The target is a DUF2867 domain-containing protein from Actinomycetes.

Target sequence: MTPPAAFEDRRTRVVAAPPAELWEVVAGLGGDRGWPGASLAWSVRGALDRLAGGSGHPRRRRDPDRLAPGDPVDSWQVEQVEPGRRLLLRSRMELPGTARLELVVEAAPDGGSRLVQRVSFVPDGRRGAAYWRAVAPLCRLVFGRQLAGIARAAERRAV

Starting minibinder sequence: DDEEELWAKLGRVHRRVSELAAYIKRLIRDDGDDDDDDDAADEVIIIAPMIYMHIANKIVNDHYN

A model of the two together, with the target as the first chain:
């Protein structure tokens, strides 16, 4: 059985905050706490998706402090979670494929952290492939700014 | 051939959305905002990409349906 082709983008950022503080920001994404550096942008995207028949709701969390598989995180859904270390989200938006966002928290030698972000898209046929080709550069911009926002939020907490 | 029309339409929308974003960014800057990196101004850079991604989804769906 051959797995479907996927498009992936991977980014790593050094974060001047202990892993526990970084994880608190990651675990609290969405809902009332928002998406650091990108809250308004994701709200706009969620609103557009709802108008097109999508099921996402801005600021939606089951529990503001705890994540479990299946939980909503705004327009995302928790697919897997390893508390303190890893969060894997699957998009609930109406897309021509399956989008995933993975955030991994790694300890760094100096007591700081590294935040690893992977964005992937498994296209649904030619439609999905065309879509991703059209949007991939802009996705890199969006997720790059989101990564920076998460890092800065964690650094502010660690002061 | 059909593919060529798809990419032409996607390109036109990309341009229109980018022009709108540039215009809005100018309006925010003309505000005399001395607090550099205002959160709202910083997010305008990625709001246009969000709008484009939504429109591109519809264009691609319509093309292949």
């Amino acid at each position: 059985m051959t797995p479907p082709a996927a498009f992936e983008d991977r980014r790593t950022r050094v974060v001047a905050a202990p892993p526990a503080e970084l994880w608190e920001v990651v675990a609290g994404l969405g809902g009332d706490r928002g998406w650091p550096g990108a809250s308004l942008a994701w709200s706009v995207r969620g609103a557009l998706d709802r108008l097109a028949g999508g099921s996402g709701h801005p600021r939606r969390r089951r529990d503001p402090d705890r994540l479990a598989p299946g939980d909503p995180v705004d327009s995302w859904q928790v697919e897997q979670v390893e508390p303190g270390r890893r969060l894997l989200l699957r998009s609930r938006m109406e897309l021509p494929g399956t989008a995933r966002l993975e955030l991994v928290v790694e300890a760094a030698p100096d007591g700081g952290s590294r935040l690893v972000q992977r964005v992937s898209f498994v296209p649904d046929g030619r439609r999905g492939a065309a879509y991703w080709r059209a949007v991939a550069p802009l996705c890199r911009l969006v997720f790059g700014r989101q990564l920076a926002g998460i890092a800065r939020a964690a650094e502010r907490r660690a002061v | 051939d059909d593919e060529e029309e798809l990419w032409a339409k996607l390109g036109r929308v990309h341009r229109r959305v980018s022009e709108l974003a540039a215009y809005i960014k100018r309006l925010i800057r003309d505000d005399g905002d001395d607090d550099d990196d205002d959160d709202a101004a910083d997010e305008v850079i990625i709001i246009a990409p969000m709008i484009y991604m939504h429109i591109a989804n519809k264009i691609v769906n319509d093309h292949y349906n």

None of these binders was made or assayed; all structures and outcomes are predictions.

Trial 1 makes Ala56Lys and Asn61Leu in the binder, a pair predicted to be very harmful. Ala56 only grazes target Tyr131 and Val135, while Asn61 hydrogen-bonds to target Arg127. Leucine cannot keep that bond, and lysine may be too long and charged for its site, but the variant has no reliable pose to check.

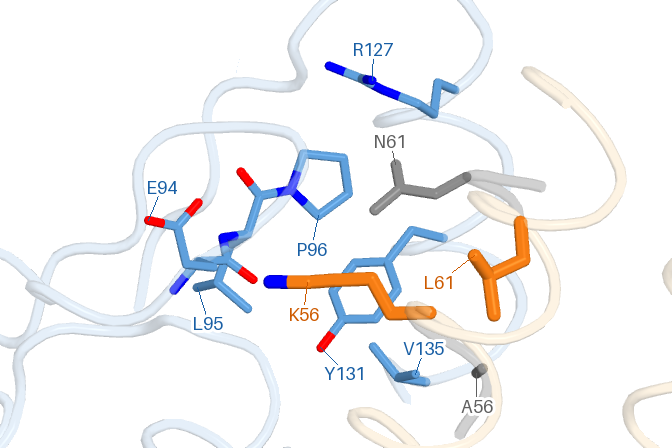
Ala56Lys and Asn61Leu overlaid on the earlier pose, with old side chains gray, new ones orange and target residues, including Arg127, Tyr131 and Val135, blue. Only one of the repeated predictions is pictured each time, with dashes for its possible hydrogen bonds; the description keeps to bonds found in a majority of the models.

Trial 2, with Leu10Met, His54Arg and Ala56Phe, is far inferior to the start by the score. Originally His54 rests on target Leu48, and Leu10 and Ala56 make only glancing contact. The variant cannot be placed confidently; crowding at binder position 56 is again a possible cause.

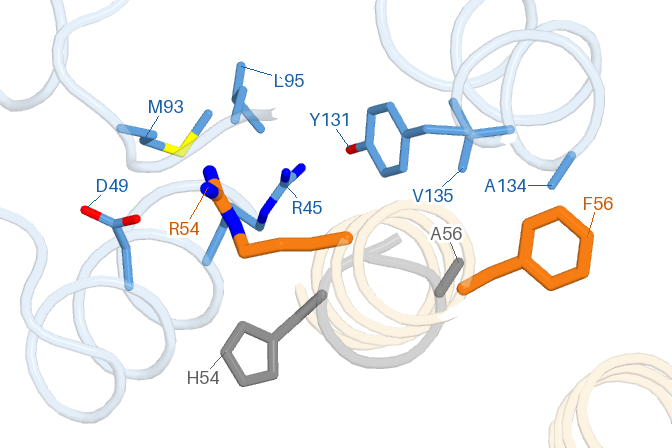
His54Arg and Ala56Phe overlaid on the earlier pose, near target Arg45, Asp49, Tyr131 and Val135.

Trial 3 combines Asp42Asn, Glu43Tyr and Ile46Leu and is predicted to be harmful. Asn42 gains a hydrogen bond to target Arg145, and Leu46 keeps the isoleucine's partners. Tyr43, however, loses the glutamate's hydrogen bonds to the target backbone at Ser39, Leu40 and Ala41, and binder Ile47 leaves that alanine. These losses may outweigh the gain.

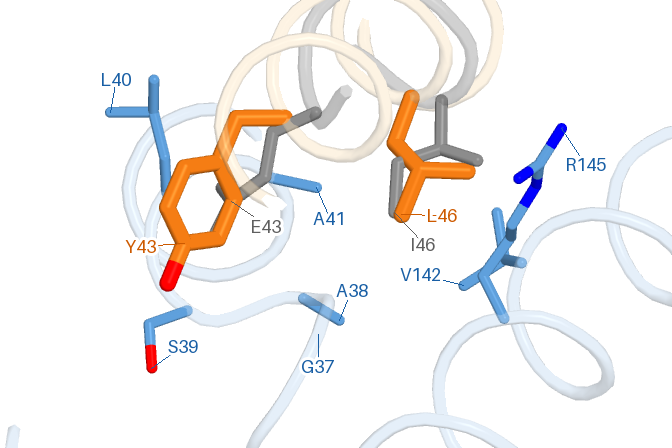
Ile46Leu and Glu43Tyr beside target Gly37 through Ala41, Val142 and Arg145.

In trial 4, Met50Tyr, His54Tyr and Ala56Lys are predicted to be strongly harmful. Met50 lies against target Ala41, Trp42 and Arg45, where a rigid ring may fit less well than a flexible chain. No dependable pose emerges, and the recurring Lys56 is equally suspect.

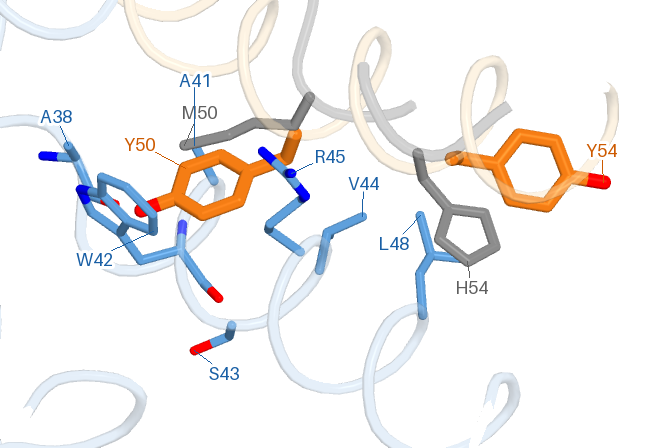
Met50Tyr and His54Tyr overlaid on the earlier pose, near target Ala41, Trp42, Arg45 and Leu48.

Trial 5 introduces Asp42Arg, Tyr52Gly and Tyr64Glu, and the result is much inferior by the score. Its placement is uncertain, but it removes the rings that cover target Val135 and Leu138 (from Tyr52) and target Arg126 and Arg127 (from Tyr64). Arg42 could also repel target Arg145.

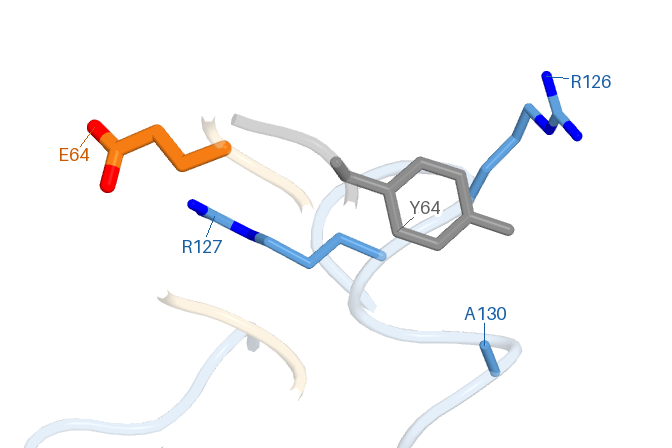
Tyr64Glu overlaid on the earlier pose, near target Arg126, Arg127 and Ala130.

Trial 6, with His54Phe and Asn65Gln, is superior by the score. Where histidine lies against target Leu48, Phe54 also reaches target Arg45 and Ala52. Binder position 65 has no stable contact before or after, so the likelier source of the gain is the larger, less polar ring spreading along the target helix. Both substitutions enter the running best.

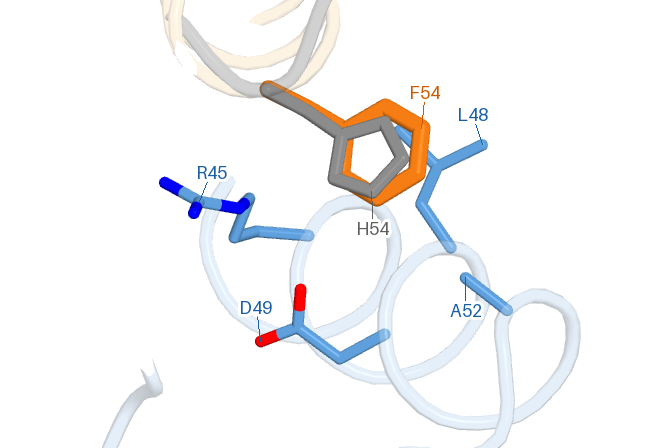
His54Phe beside target Arg45, Leu48, Asp49 and Ala52.

Trial 7 makes Asp39Gln and Ile47Tyr, which together are predicted to be very harmful. Gln39 gives up a salt bridge to target Arg156. Tyr47 keeps target Leu40 and Ala41 but loses Val44, suggesting that this nonpolar patch suits a compact aliphatic side chain. Either loss could matter.

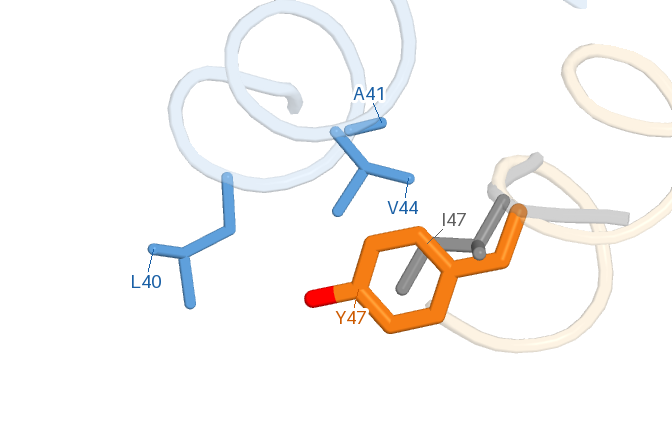
Ile47Tyr beside target Leu40, Ala41 and Val44.

In trial 8, Glu43Leu, Ile45Glu and Val60Glu leave the design far inferior to the running best by the score. No trustworthy pose is found. Leucine cannot reproduce Glu43's hydrogen bond to the backbone of target Leu40, and Glu60 puts a charge where valine nestles against target Arg127, Ala130 and Tyr131.

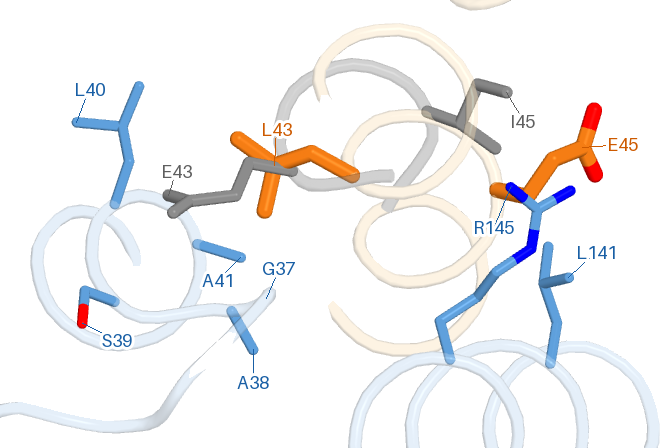
Glu43Leu and Ile45Glu overlaid on the earlier pose, near target Ala38, Leu40, Leu141 and Arg145.

Trial 9 pairs Pro49Met with Asn57Asp and is predicted to be strongly harmful. Met49 stays on target Leu138 and Asp57 on target Tyr131, but the hydrogen bond to the backbone of target Glu94 disappears. Aspartate lacks the amide's hydrogen-bond donor, a plausible cause, though contacts also shift elsewhere.

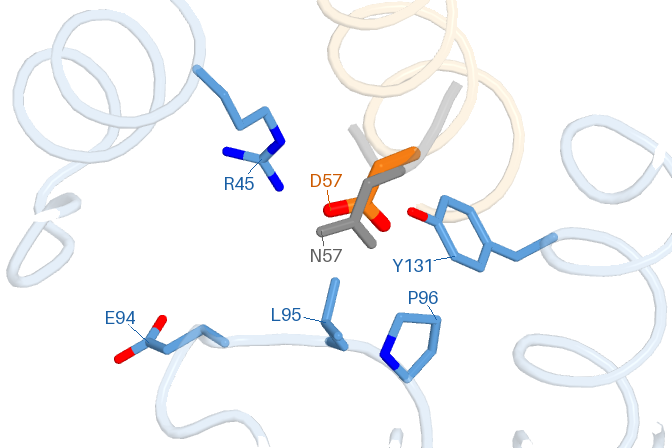
Asn57Asp beside target Arg45, Glu94 and Tyr131.

Trial 10, with Met53Tyr and Asn61Asp, is much inferior by the score. In the running best, Met53 fits against target Val135 and Cys139, while Asn61 only brushes target Pro96 and Arg127. Tyrosine may be too bulky and polar for the methionine's site, although the variant's pose is too uncertain to tell.

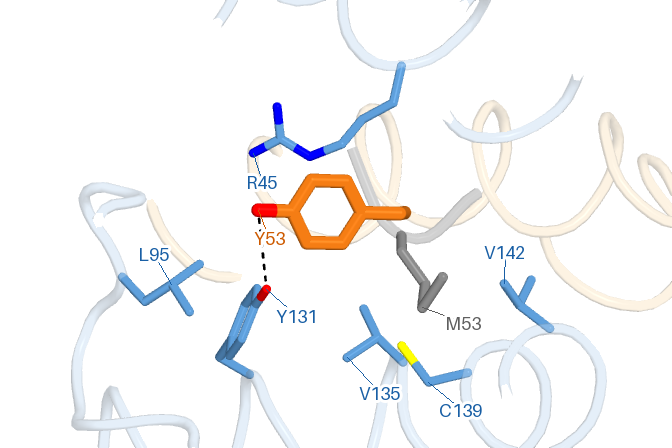
Met53Tyr near target Tyr131, Val135 and Cys139.

In trial 11, Ile51Phe and Asn57Arg are predicted to be very harmful. Phe51 sits more fully on target Val44 and Leu48, and Arg57 keeps the asparagine's contacts while adding a salt bridge to target Asp49. It also brings its positive charge close to target Arg45. That repulsion may be costly; the contacts otherwise do not explain the drop.

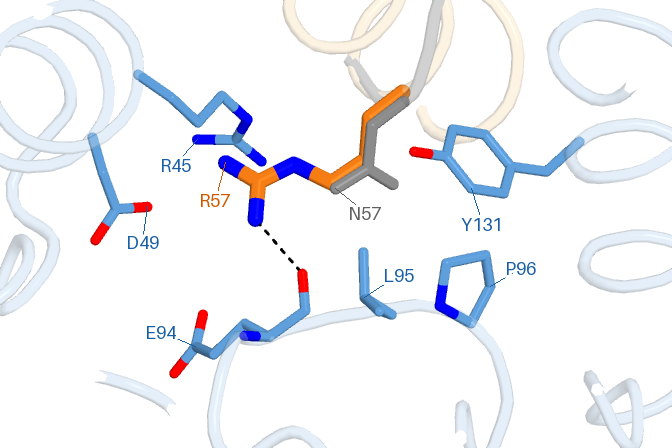
Asn57Arg beside target Arg45, Asp49, Glu94 and Tyr131.

Trial 12 introduces Leu6Met and Ile47Pro and is inferior by the score. Met6 remains marginal, and Pro47 still meets target Leu40, Ala41 and Val44. Nearby, binder Glu43 and Ile46 lose target Ala38, and binder Ile45 loses target Arg145. Proline, lacking a backbone amide hydrogen, may distort this stretch of the binder's second helix, though the contacts alone do not establish that.

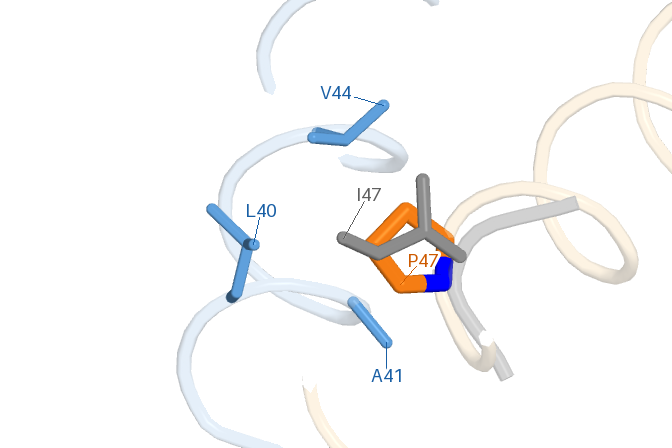
Ile47Pro beside target Leu40, Ala41 and Val44.

Trial 13 makes Trp7Leu and Ile46Phe, a combination predicted to be strongly harmful. Trp7 reaches from the binder's first helix to target Arg133 and Ala134, and Ile46 sits among target Ala38, Ala41, Val142 and Arg145. Leucine may fall short and phenylalanine may overfill its site, but there is no reliable model of the variant complex.

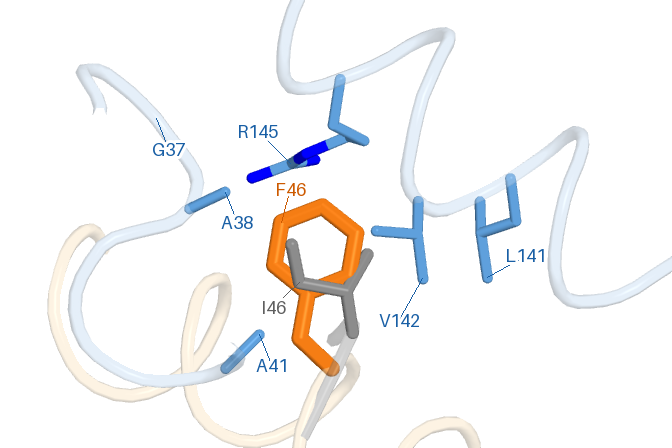
Ile46Phe near target Ala38, Ala41, Val142 and Arg145.

In trial 14, Asp42Glu and Pro49Ala are predicted to be helpful. The longer Glu42 keeps the salt bridge to target Arg145 and now also lies against it, and binder Asp39 gains a salt bridge to the same arginine. Ala49 retains target Leu138 and probably suits the helix better than proline. Their contributions cannot be separated, and both carry forward.

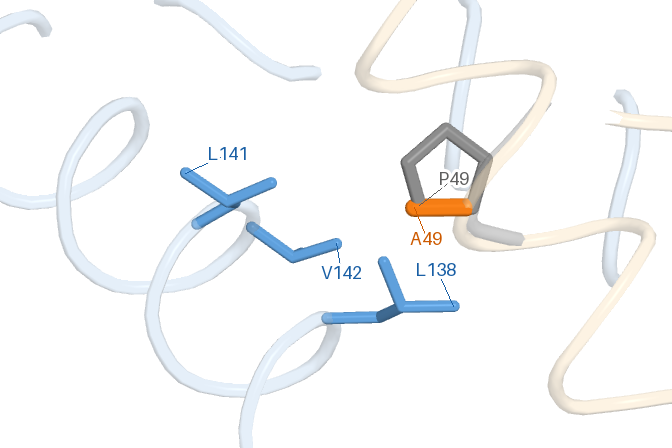
Pro49Ala beside target Leu138, Leu141 and Val142.

Trial 15, with His14Tyr, Ile45Ser and Tyr64Phe, is superior by the score. Tyr14 settles onto target Leu138, which histidine only skims. Phe64 keeps target Arg126 and Arg127 and adds Ala130, while Ser45, like the isoleucine, hardly reaches target Leu141. Broader aromatic packing may explain the gain, and all three join the running best.

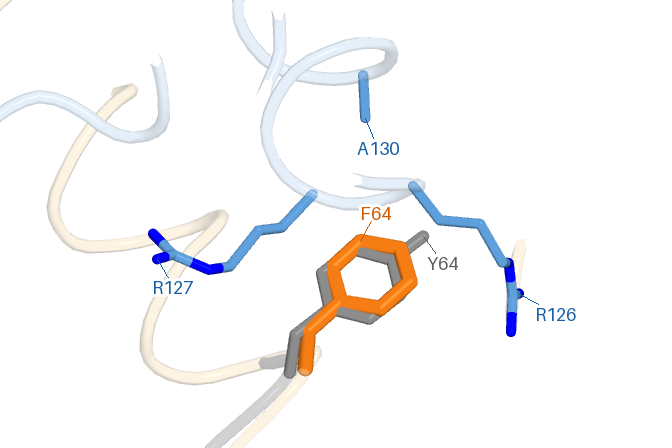
Tyr64Phe beside target Arg126, Arg127 and Ala130.

Trial 16 pairs Trp7Ile with Phe54Leu and is predicted to be very harmful. Ile7 loses all of the tryptophan's packing against target Ala130, Arg133 and Ala134. Leu54 keeps target Arg45 and Leu48 but trades Ala52 for the charged Asp49. Smaller side chains seem unable to replace the rings, though neither substitution is tried alone.

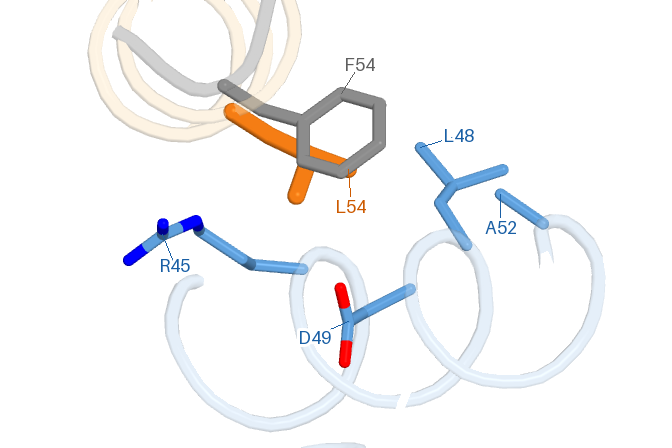
Phe54Leu beside target Arg45, Leu48, Asp49 and Ala52.

In trial 17, Glu3Asp, Tyr52Trp and Asn61Gly are predicted to be harmless, leaving the design about level. Asp3 gains a salt bridge to target Arg126. Trp52 keeps target Leu138 and exchanges packing against target Val135 for a hydrogen bond to the backbone of target Ala134. Gly61 loses the hydrogen bond to target Arg127. Gains and losses may cancel, and the running best is unchanged.

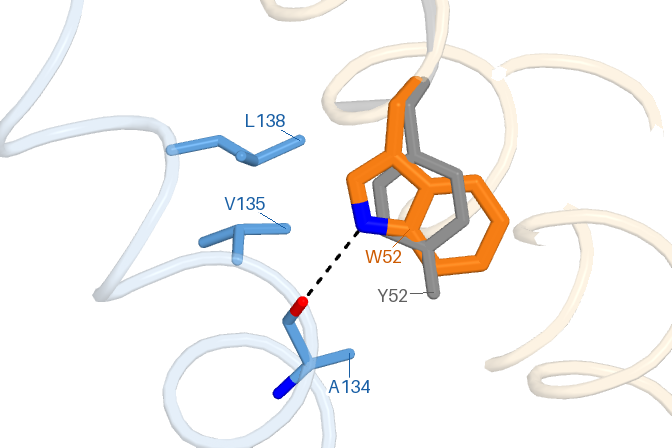
Tyr52Trp beside target Ala134, Val135 and Leu138.

The overall best is the trial 15 design, carrying His14Tyr, Asp42Glu, Ile45Ser, Pro49Ala, His54Phe, Tyr64Phe and Asn65Gln. It is far superior to the start by the score, and its interface is predicted with confidence.

Final sequence: DDEEELWAKLGRVYRRVSELAAYIKRLIRDDGDDDDDDDAAEEVSIIAAMIYMFIANKIVNDHFQ

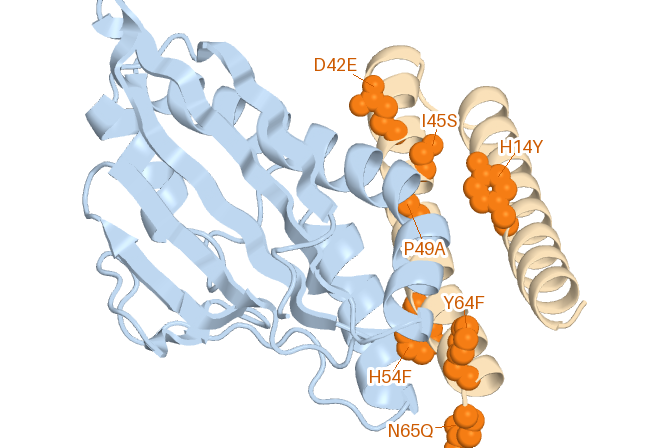
The whole final complex, with the target pale blue, the binder pale orange and side chains that differ from the start as orange spheres.

The predictions favor a binder whose second helix presents a long nonpolar face. Aliphatic Ile46 and Ile47 cover target Leu40, Ala41, Val44 and Val142, and flexible Met50 and Met53 reach target Trp42 and Cys139, respectively. Aromatic rings extend this face: Phe54 on target Leu48 and Ala52, Tyr52 on target Leu138, and Phe64 on target Arg126 and Arg127. The first helix adds Trp7 on target Ala134 and Tyr14 on target Leu138. The favored polar contacts are acidic side chains at binder positions 39 and 42 facing target Arg145, and a neutral amide at 57 bonding to the backbone of target Glu94. Alanine suits binder positions 49 and 56.

In the binder, the predictions disfavor large residues at 56, rings at 46, 47, 50 or 53, proline at 47, charge at 57 or 60, replacing Glu43 with leucine or tyrosine, and removing the rings at 7, 52, 54 or 64. Every trial changes several residues at once, so each of these preferences remains an inference.